User: How can a small helical binder cover a patch of exposed hydrophobic side chains while also satisfying the charges around it? The target is a restriction endonuclease from Flavobacteriales, possibly just one domain, and the binder has 66 residues.

Target sequence: MIQTIENPETVKELLESIVTHLENRGYENIKADHPDYETPTKFIQQNDESELIPDVTARRNGSKYYFEIAQKTDKKDELVSKWKLLATMAHIKNSQFKVFVPHGSMQFTRRILKQNNIDAGVVSI

Starting binder: EEELSEEEKLRKEMKRQKNIFEILLNQSKLEEEDEDFSLSEKELKDFIKYQIEKMIKLFAKYVFSQ

Advisor: Burying nonpolar surface is favorable, but burying a charge without a partner is costly. Here the binder's first helix lies across target Phe43, Leu85 and Met89, a loop passes target Lys64, and the second helix meets target Ile92. All structures and binding effects described here are computed, not measured.

User: What happens with the binder substitutions p.Ile20Gln and p.Glu43Trp?

Advisor: Ile20 packs against target Lys84, Leu85 and Thr88, while Glu43 rests on target Ile92 and forms a salt bridge with Lys93. The design ranks far worse, with no reliable binding mode. Lost hydrophobic packing, lost charge pairing or both could be responsible.

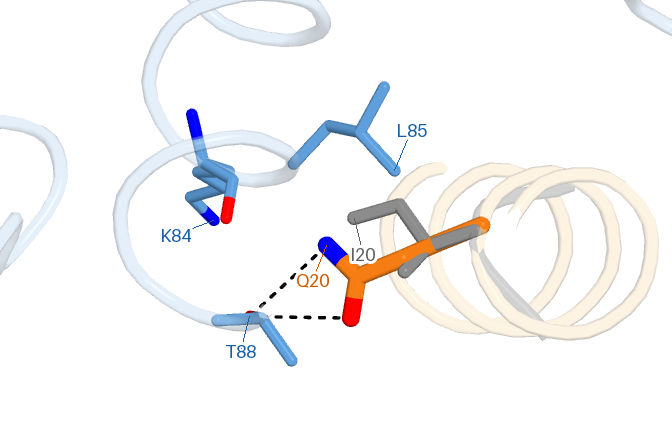
The p.Ile20Gln site beside target Lys84, Leu85 and Thr88, with the old side chain gray, the new one orange and target residues blue. Only one of the repeated predictions is pictured each time, with dashes for its possible hydrogen bonds; the description keeps to bonds found in a majority of the models.

User: What about p.Glu13Met, p.Phe37Pro, p.Leu39Val and p.Glu43Gly?

Advisor: Glu13 and Glu43 pair with target Lys84 and Lys93. In the loop, Phe37 touches target Thr41 and Lys64, and Leu39 touches Met89. The predicted loss is large, and the placement becomes uncertain. Removing salt bridges while reshaping the loop leaves no single culprit.

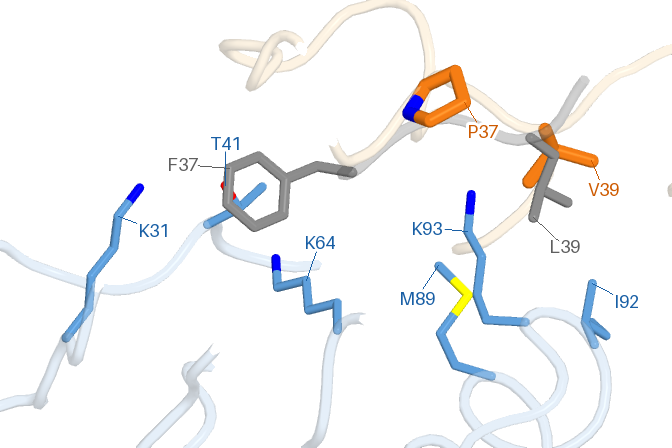
p.Phe37Pro and p.Leu39Val overlaid on the earlier pose, near target Thr41, Lys64 and Met89.

User: And p.Lys18Gln?

Advisor: Lys18, in the first helix, has no lasting target contact. The substitution is predicted to be tolerated but is not kept. Gln18 also stays clear of the target, which probably explains the indifference.

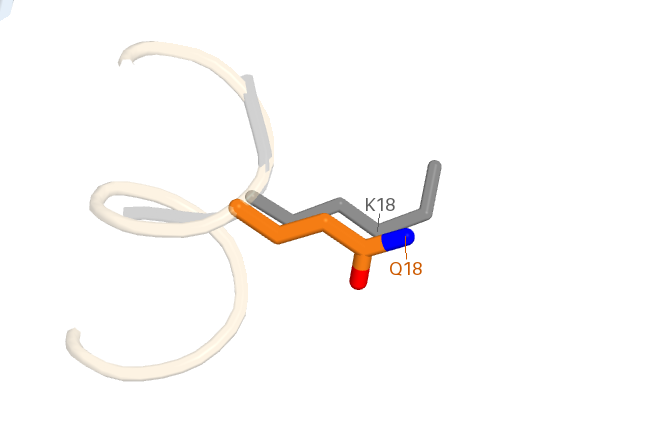
p.Lys18Gln, with no target residue close enough to draw.

User: How do p.Arg16Lys and p.Ile23Met fare?

Advisor: Arg16 pairs with target Asp77, hydrogen-bonds to Ser81 and touches Val80. Ile23 sits against target Phe43, Gln45 and Leu85. Together the substitutions are predicted to be severely damaging, leaving no dependable pose. Lysine offers fewer hydrogen bonds than arginine, and methionine is more flexible than isoleucine, so either may matter.

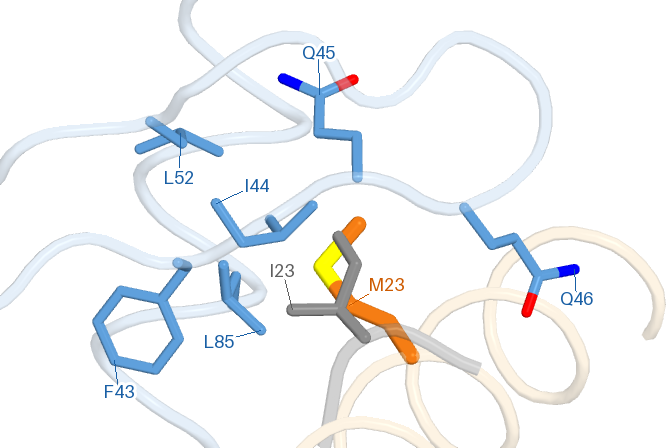
p.Ile23Met beside target Phe43, Gln45 and Leu85.

User: What of p.Arg16Gln, p.Asn26His, p.Gln27Asp and p.Ser38Glu?

Advisor: Arg16 reaches target Asp77, Asn26 touches target Gln46, Gln27 touches target Phe43, and Ser38 makes a backbone hydrogen bond with target Lys93. This design ranks much worse. The new residues at 26, 27 and 38 keep those partners, but Gln16 trades Asp77, Val80 and Ser81 for target Lys84, and Glu13 loses its salt bridge there. Disruption of that network is a plausible cause, though not an isolated one.

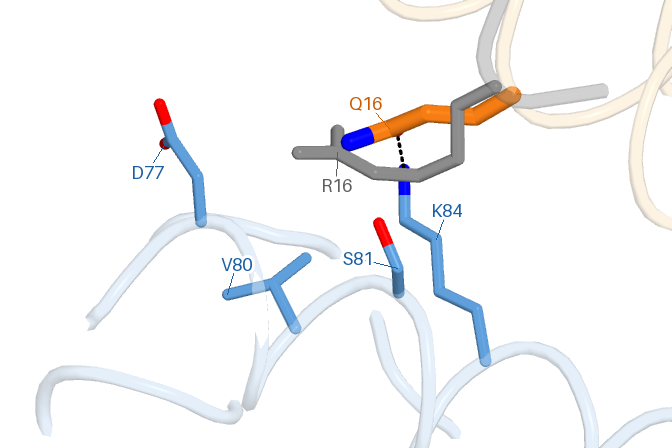
p.Arg16Gln with target Asp77, Val80, Ser81 and Lys84.

User: What follows from p.Asn26Thr and p.Phe47Leu?

Advisor: Asn26 lies against target Gln46, and Phe47, in the second helix, against target Thr88 and Ile92. The result is a predicted gain, making this the working design. Thr26 adds a hydrogen bond to Gln46, while Leu47 retains only Ile92. The new bond or the smaller side chain's fit could account for it.

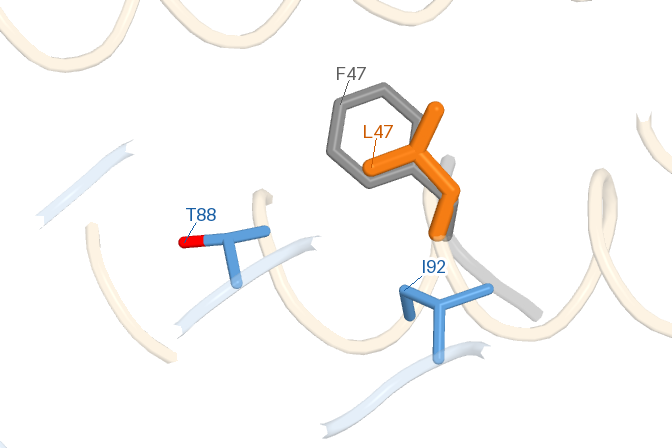
p.Phe47Leu beside target Thr88 and Ile92.

User: Does p.Tyr50Arg change anything?

Advisor: Tyr50 packs against target Thr88 and His91. The ranking is about level, so tyrosine stays. Arg50 gives up Thr88 but hydrogen-bonds to His91, perhaps an even exchange.

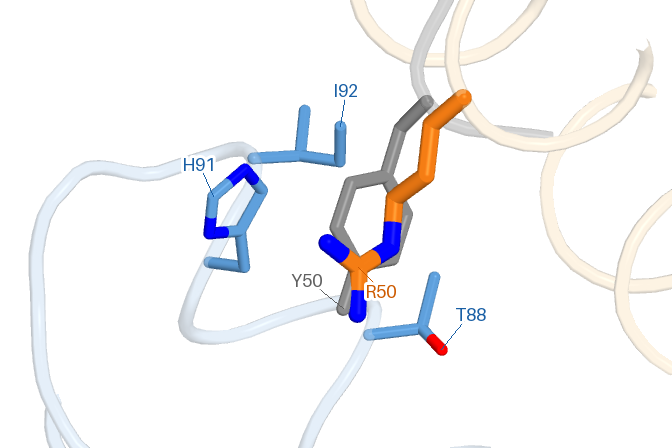
p.Tyr50Arg near target Thr88, His91 and Ile92.

User: And p.Leu24Lys?

Advisor: Leu24 nestles among target Phe43, Leu85, Thr88 and Met89. A large predicted loss follows, with no trustworthy pose. Lysine probably brings an unpaired charge into the hydrophobic center.

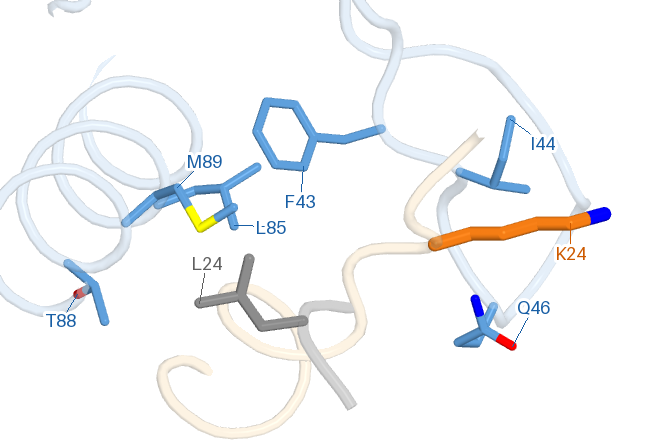
p.Leu24Lys overlaid on the earlier pose, among target Phe43, Leu85, Thr88 and Met89.

User: What about p.Gln27Ala with p.Glu43Lys?

Advisor: Gln27 touches target Phe43, and binder Glu43 pairs with target Lys93. The design ranks worse. Ala27 loses its contact, and Lys43 hydrogen-bonds to the backbone of target Ile92 in place of the salt bridge. Charge reversal beside Lys93 is the likelier problem, although the effects are not separated.

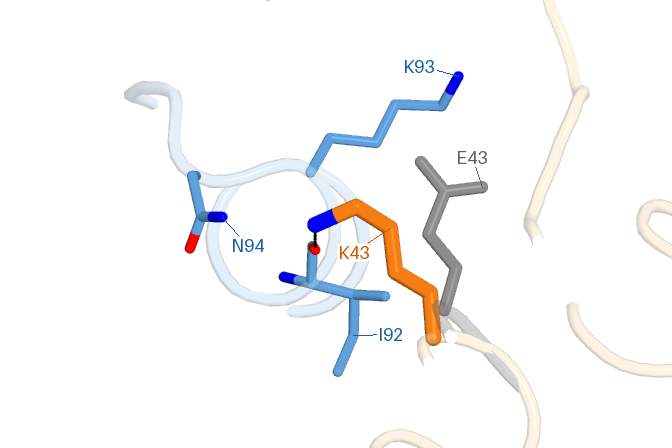
p.Glu43Lys near target Ile92 and Lys93.

User: How about p.Thr26Asn, p.Gln27Ala, p.Phe37Glu and p.Ser38Lys?

Advisor: Thr26 hydrogen-bonds to target Gln46, Gln27 touches target Phe43, Phe37 rests on target Thr41, and Ser38 has its backbone bond with target Lys93. The combination is predicted to be advantageous and becomes the working design. Glu37 pairs with target Lys64, hydrogen-bonds to Tyr66 and packs against Thr41, Phe43 and Met89. Lys38 keeps the backbone bond, while positions 26 and 27 lose contact. An acid suits that lysine, but cannot take sole credit.

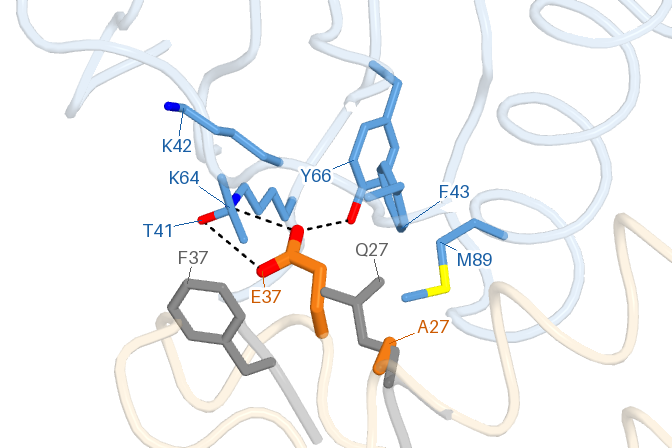
p.Phe37Glu and p.Gln27Ala near target Thr41, Phe43, Lys64 and Tyr66.

User: What does p.Leu39Phe do?

Advisor: Leu39 reaches from the loop to target Met89. The design ranks better, and the substitution is carried forward. Phe39 has the same partner, so its broad ring may simply cover the methionine more fully.

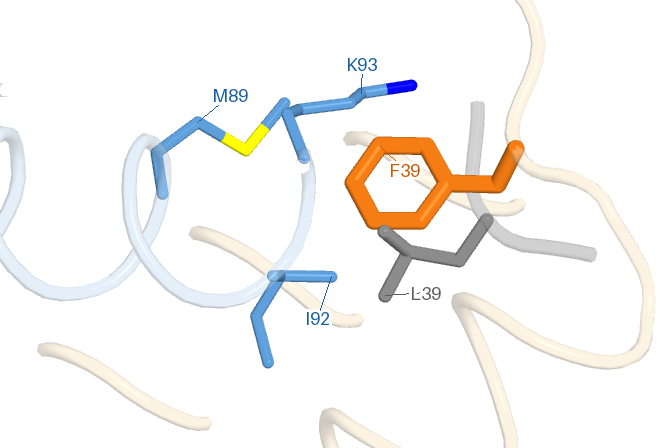
p.Leu39Phe beside target Met89, Ile92 and Lys93.

User: And p.Lys54Gln?

Advisor: Lys54, in the second helix, only grazes target Thr88. The predicted effect is neutral, and lysine stays. Gln54 makes no stable contact, but there is probably little to lose.

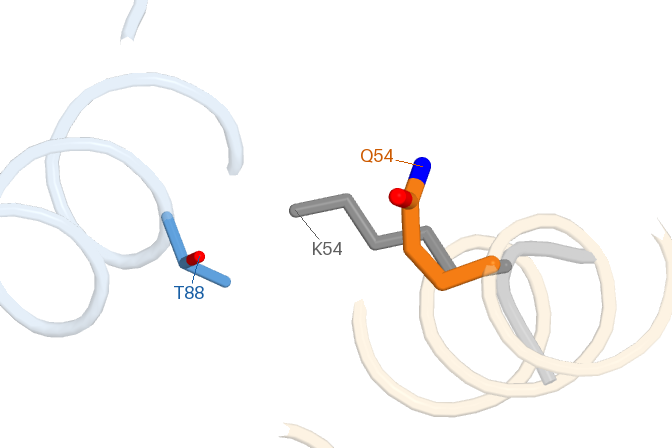
p.Lys54Gln near target Thr88.

User: What about p.Glu22Asp and p.Glu43Met?

Advisor: Glu22 leans on target Gln46, and Glu43 on target Ile92 and Lys93. The pair ranks far worse, with no convincing placement. Methionine cannot replace the salt bridge, though the shorter Asp22 may also contribute.

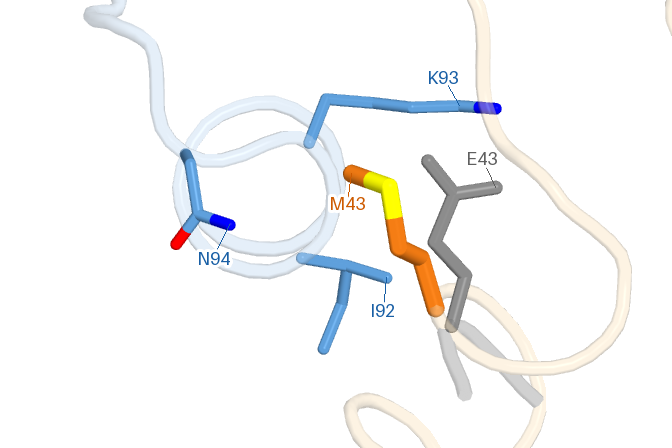
p.Glu43Met overlaid on the earlier pose, near target Ile92 and Lys93.

User: How does p.Ile23Phe fare?

Advisor: Ile23 packs against target Phe43, Gln45 and Leu85. The substitution is predicted to be damaging. Phe23 also reaches target Ile44, and new hydrogen bonds appear nearby, but Glu37 loses one to target Thr41. The bulky ring may shift the fit.

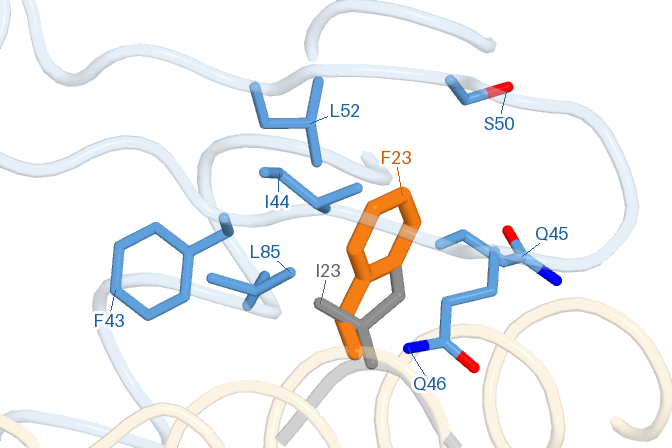
p.Ile23Phe among target Phe43, Ile44, Gln45 and Leu85.

User: What of p.Glu32Ala, p.Asp46Ile, p.Tyr50Ile and p.Gln51Phe?

Advisor: Glu32, Asp46 and Gln51 merely brush target Thr41, Ile92 and Thr88, respectively, while Tyr50 packs against target Thr88, His91 and Ile92. The ranking is essentially unchanged, and none is kept. Ile50 retains His91, Ile46 remains marginal and the others make no stable contact, suggesting a permissive rim.

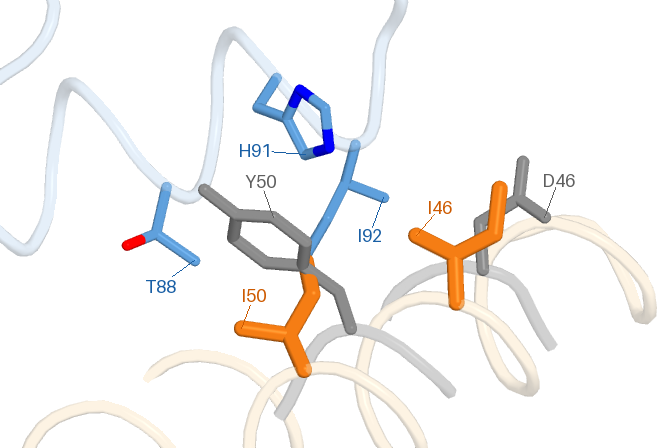
p.Tyr50Ile and p.Asp46Ile near target Thr88, His91 and Ile92.

User: And p.Gln17Asn with p.Asp46Leu?

Advisor: Gln17 lightly touches target Lys84, as Asp46 does target Ile92. There is a predicted loss. Leu46 now packs against Ile92, but Asn17 loses its contact and Glu37 stops packing against target Lys64. These shifts do not establish a cause.

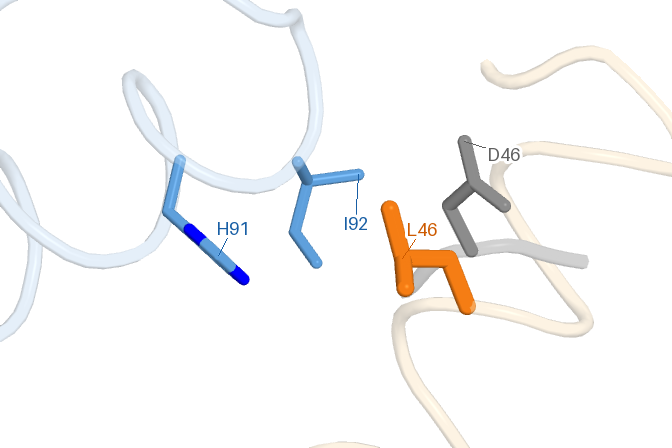
p.Asp46Leu near target His91 and Ile92.

User: What happens with p.Ile23Tyr?

Advisor: Ile23 again starts against target Phe43, Gln45 and Leu85. The design ranks worse. Tyr23 extends to target Ile44 and Leu52, while Asn26 moves from target Gln46 to the Ile44 backbone. As with phenylalanine, extra reach seems to come at the expense of fit.

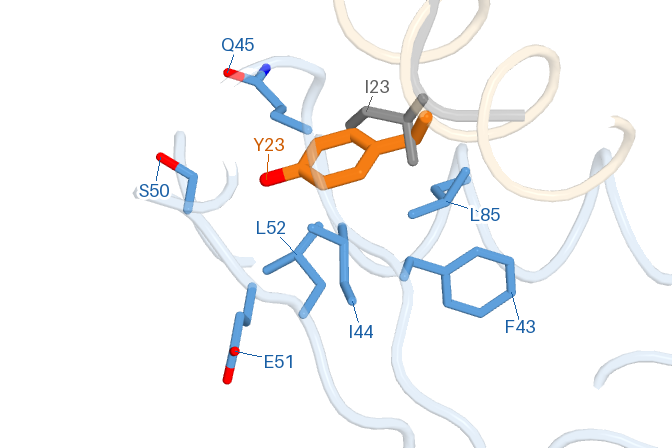
p.Ile23Tyr among target Phe43, Ile44, Leu52 and Leu85.

User: And p.Gln17Asn alone?

Advisor: Gln17 just skims target Lys84. Replacing it is predicted to be damaging, so it could also explain the loss alongside Leu46. Asn17 makes no lasting contact, and Glu37 loses its hydrogen bond to target Thr41. The contacts explain little, but asparagine's poorer helix propensity may matter.

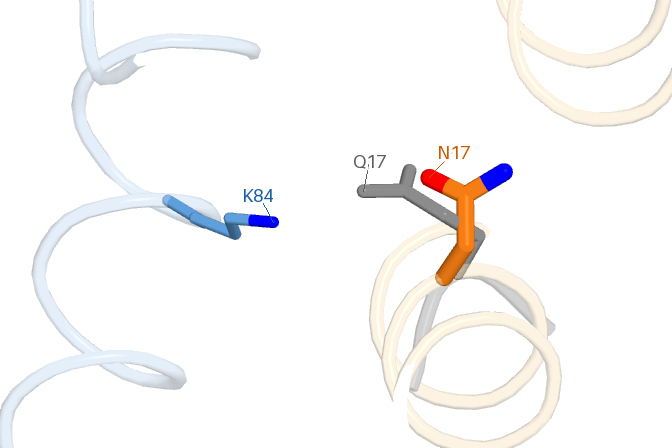
p.Gln17Asn near target Lys84.

User: What about p.Lys12Arg and p.Phe59Lys?

Advisor: Lys12 pairs with target Asp77, while Phe59 is away from the interface. Both are predicted to be tolerated together, but are not kept. Neither new residue holds a target contact, so this salt bridge appears dispensable.

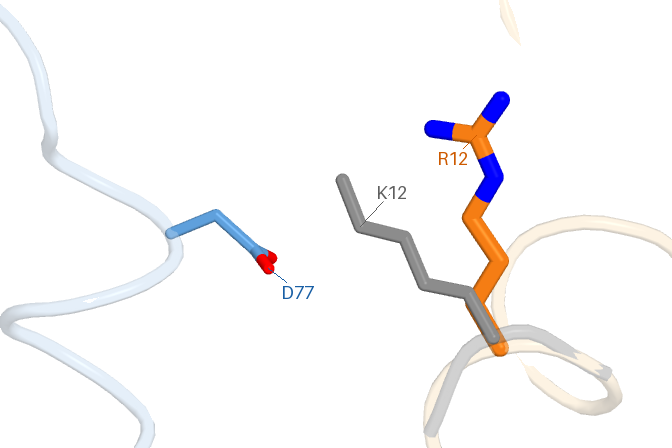
p.Lys12Arg near target Asp77.

User: Which design is best overall, and what does this target want?

Advisor: The best carries p.Gln27Ala, p.Phe37Glu, p.Ser38Lys, p.Leu39Phe and p.Phe47Leu, with position 26 back to asparagine. It ranks far better than the start, and its interface is confidently predicted.

Final binder: EEELSEEEKLRKEMKRQKNIFEILLNASKLEEEDEDEKFSEKELKDLIKYQIEKMIKLFAKYVFSQ

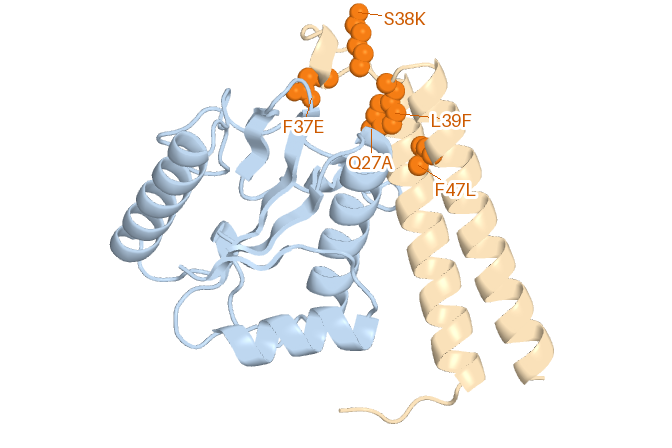
The final complex, with the target pale blue, the binder pale orange and side chains that differ from the start as orange spheres.

The predictions favor an aliphatic center, with binder Ile20, Ile23 and Leu24 over the patch around target Phe43 and Leu85, flanked by Phe39 on target Met89 and Leu47 on target Ile92. Around it they favor complementary charges: Arg16 for target Asp77, and Glu13, Glu37 and Glu43 for target Lys84, Lys64 and Lys93. Support for those charges, Ile20 and Leu47 comes from combined substitutions. Binder positions 18, 50 and 54 look permissive. The predictions argue against lysine at 24, aromatic rings at 23 and asparagine at 17, and every design that replaces Arg16 or Glu43 ranks worse.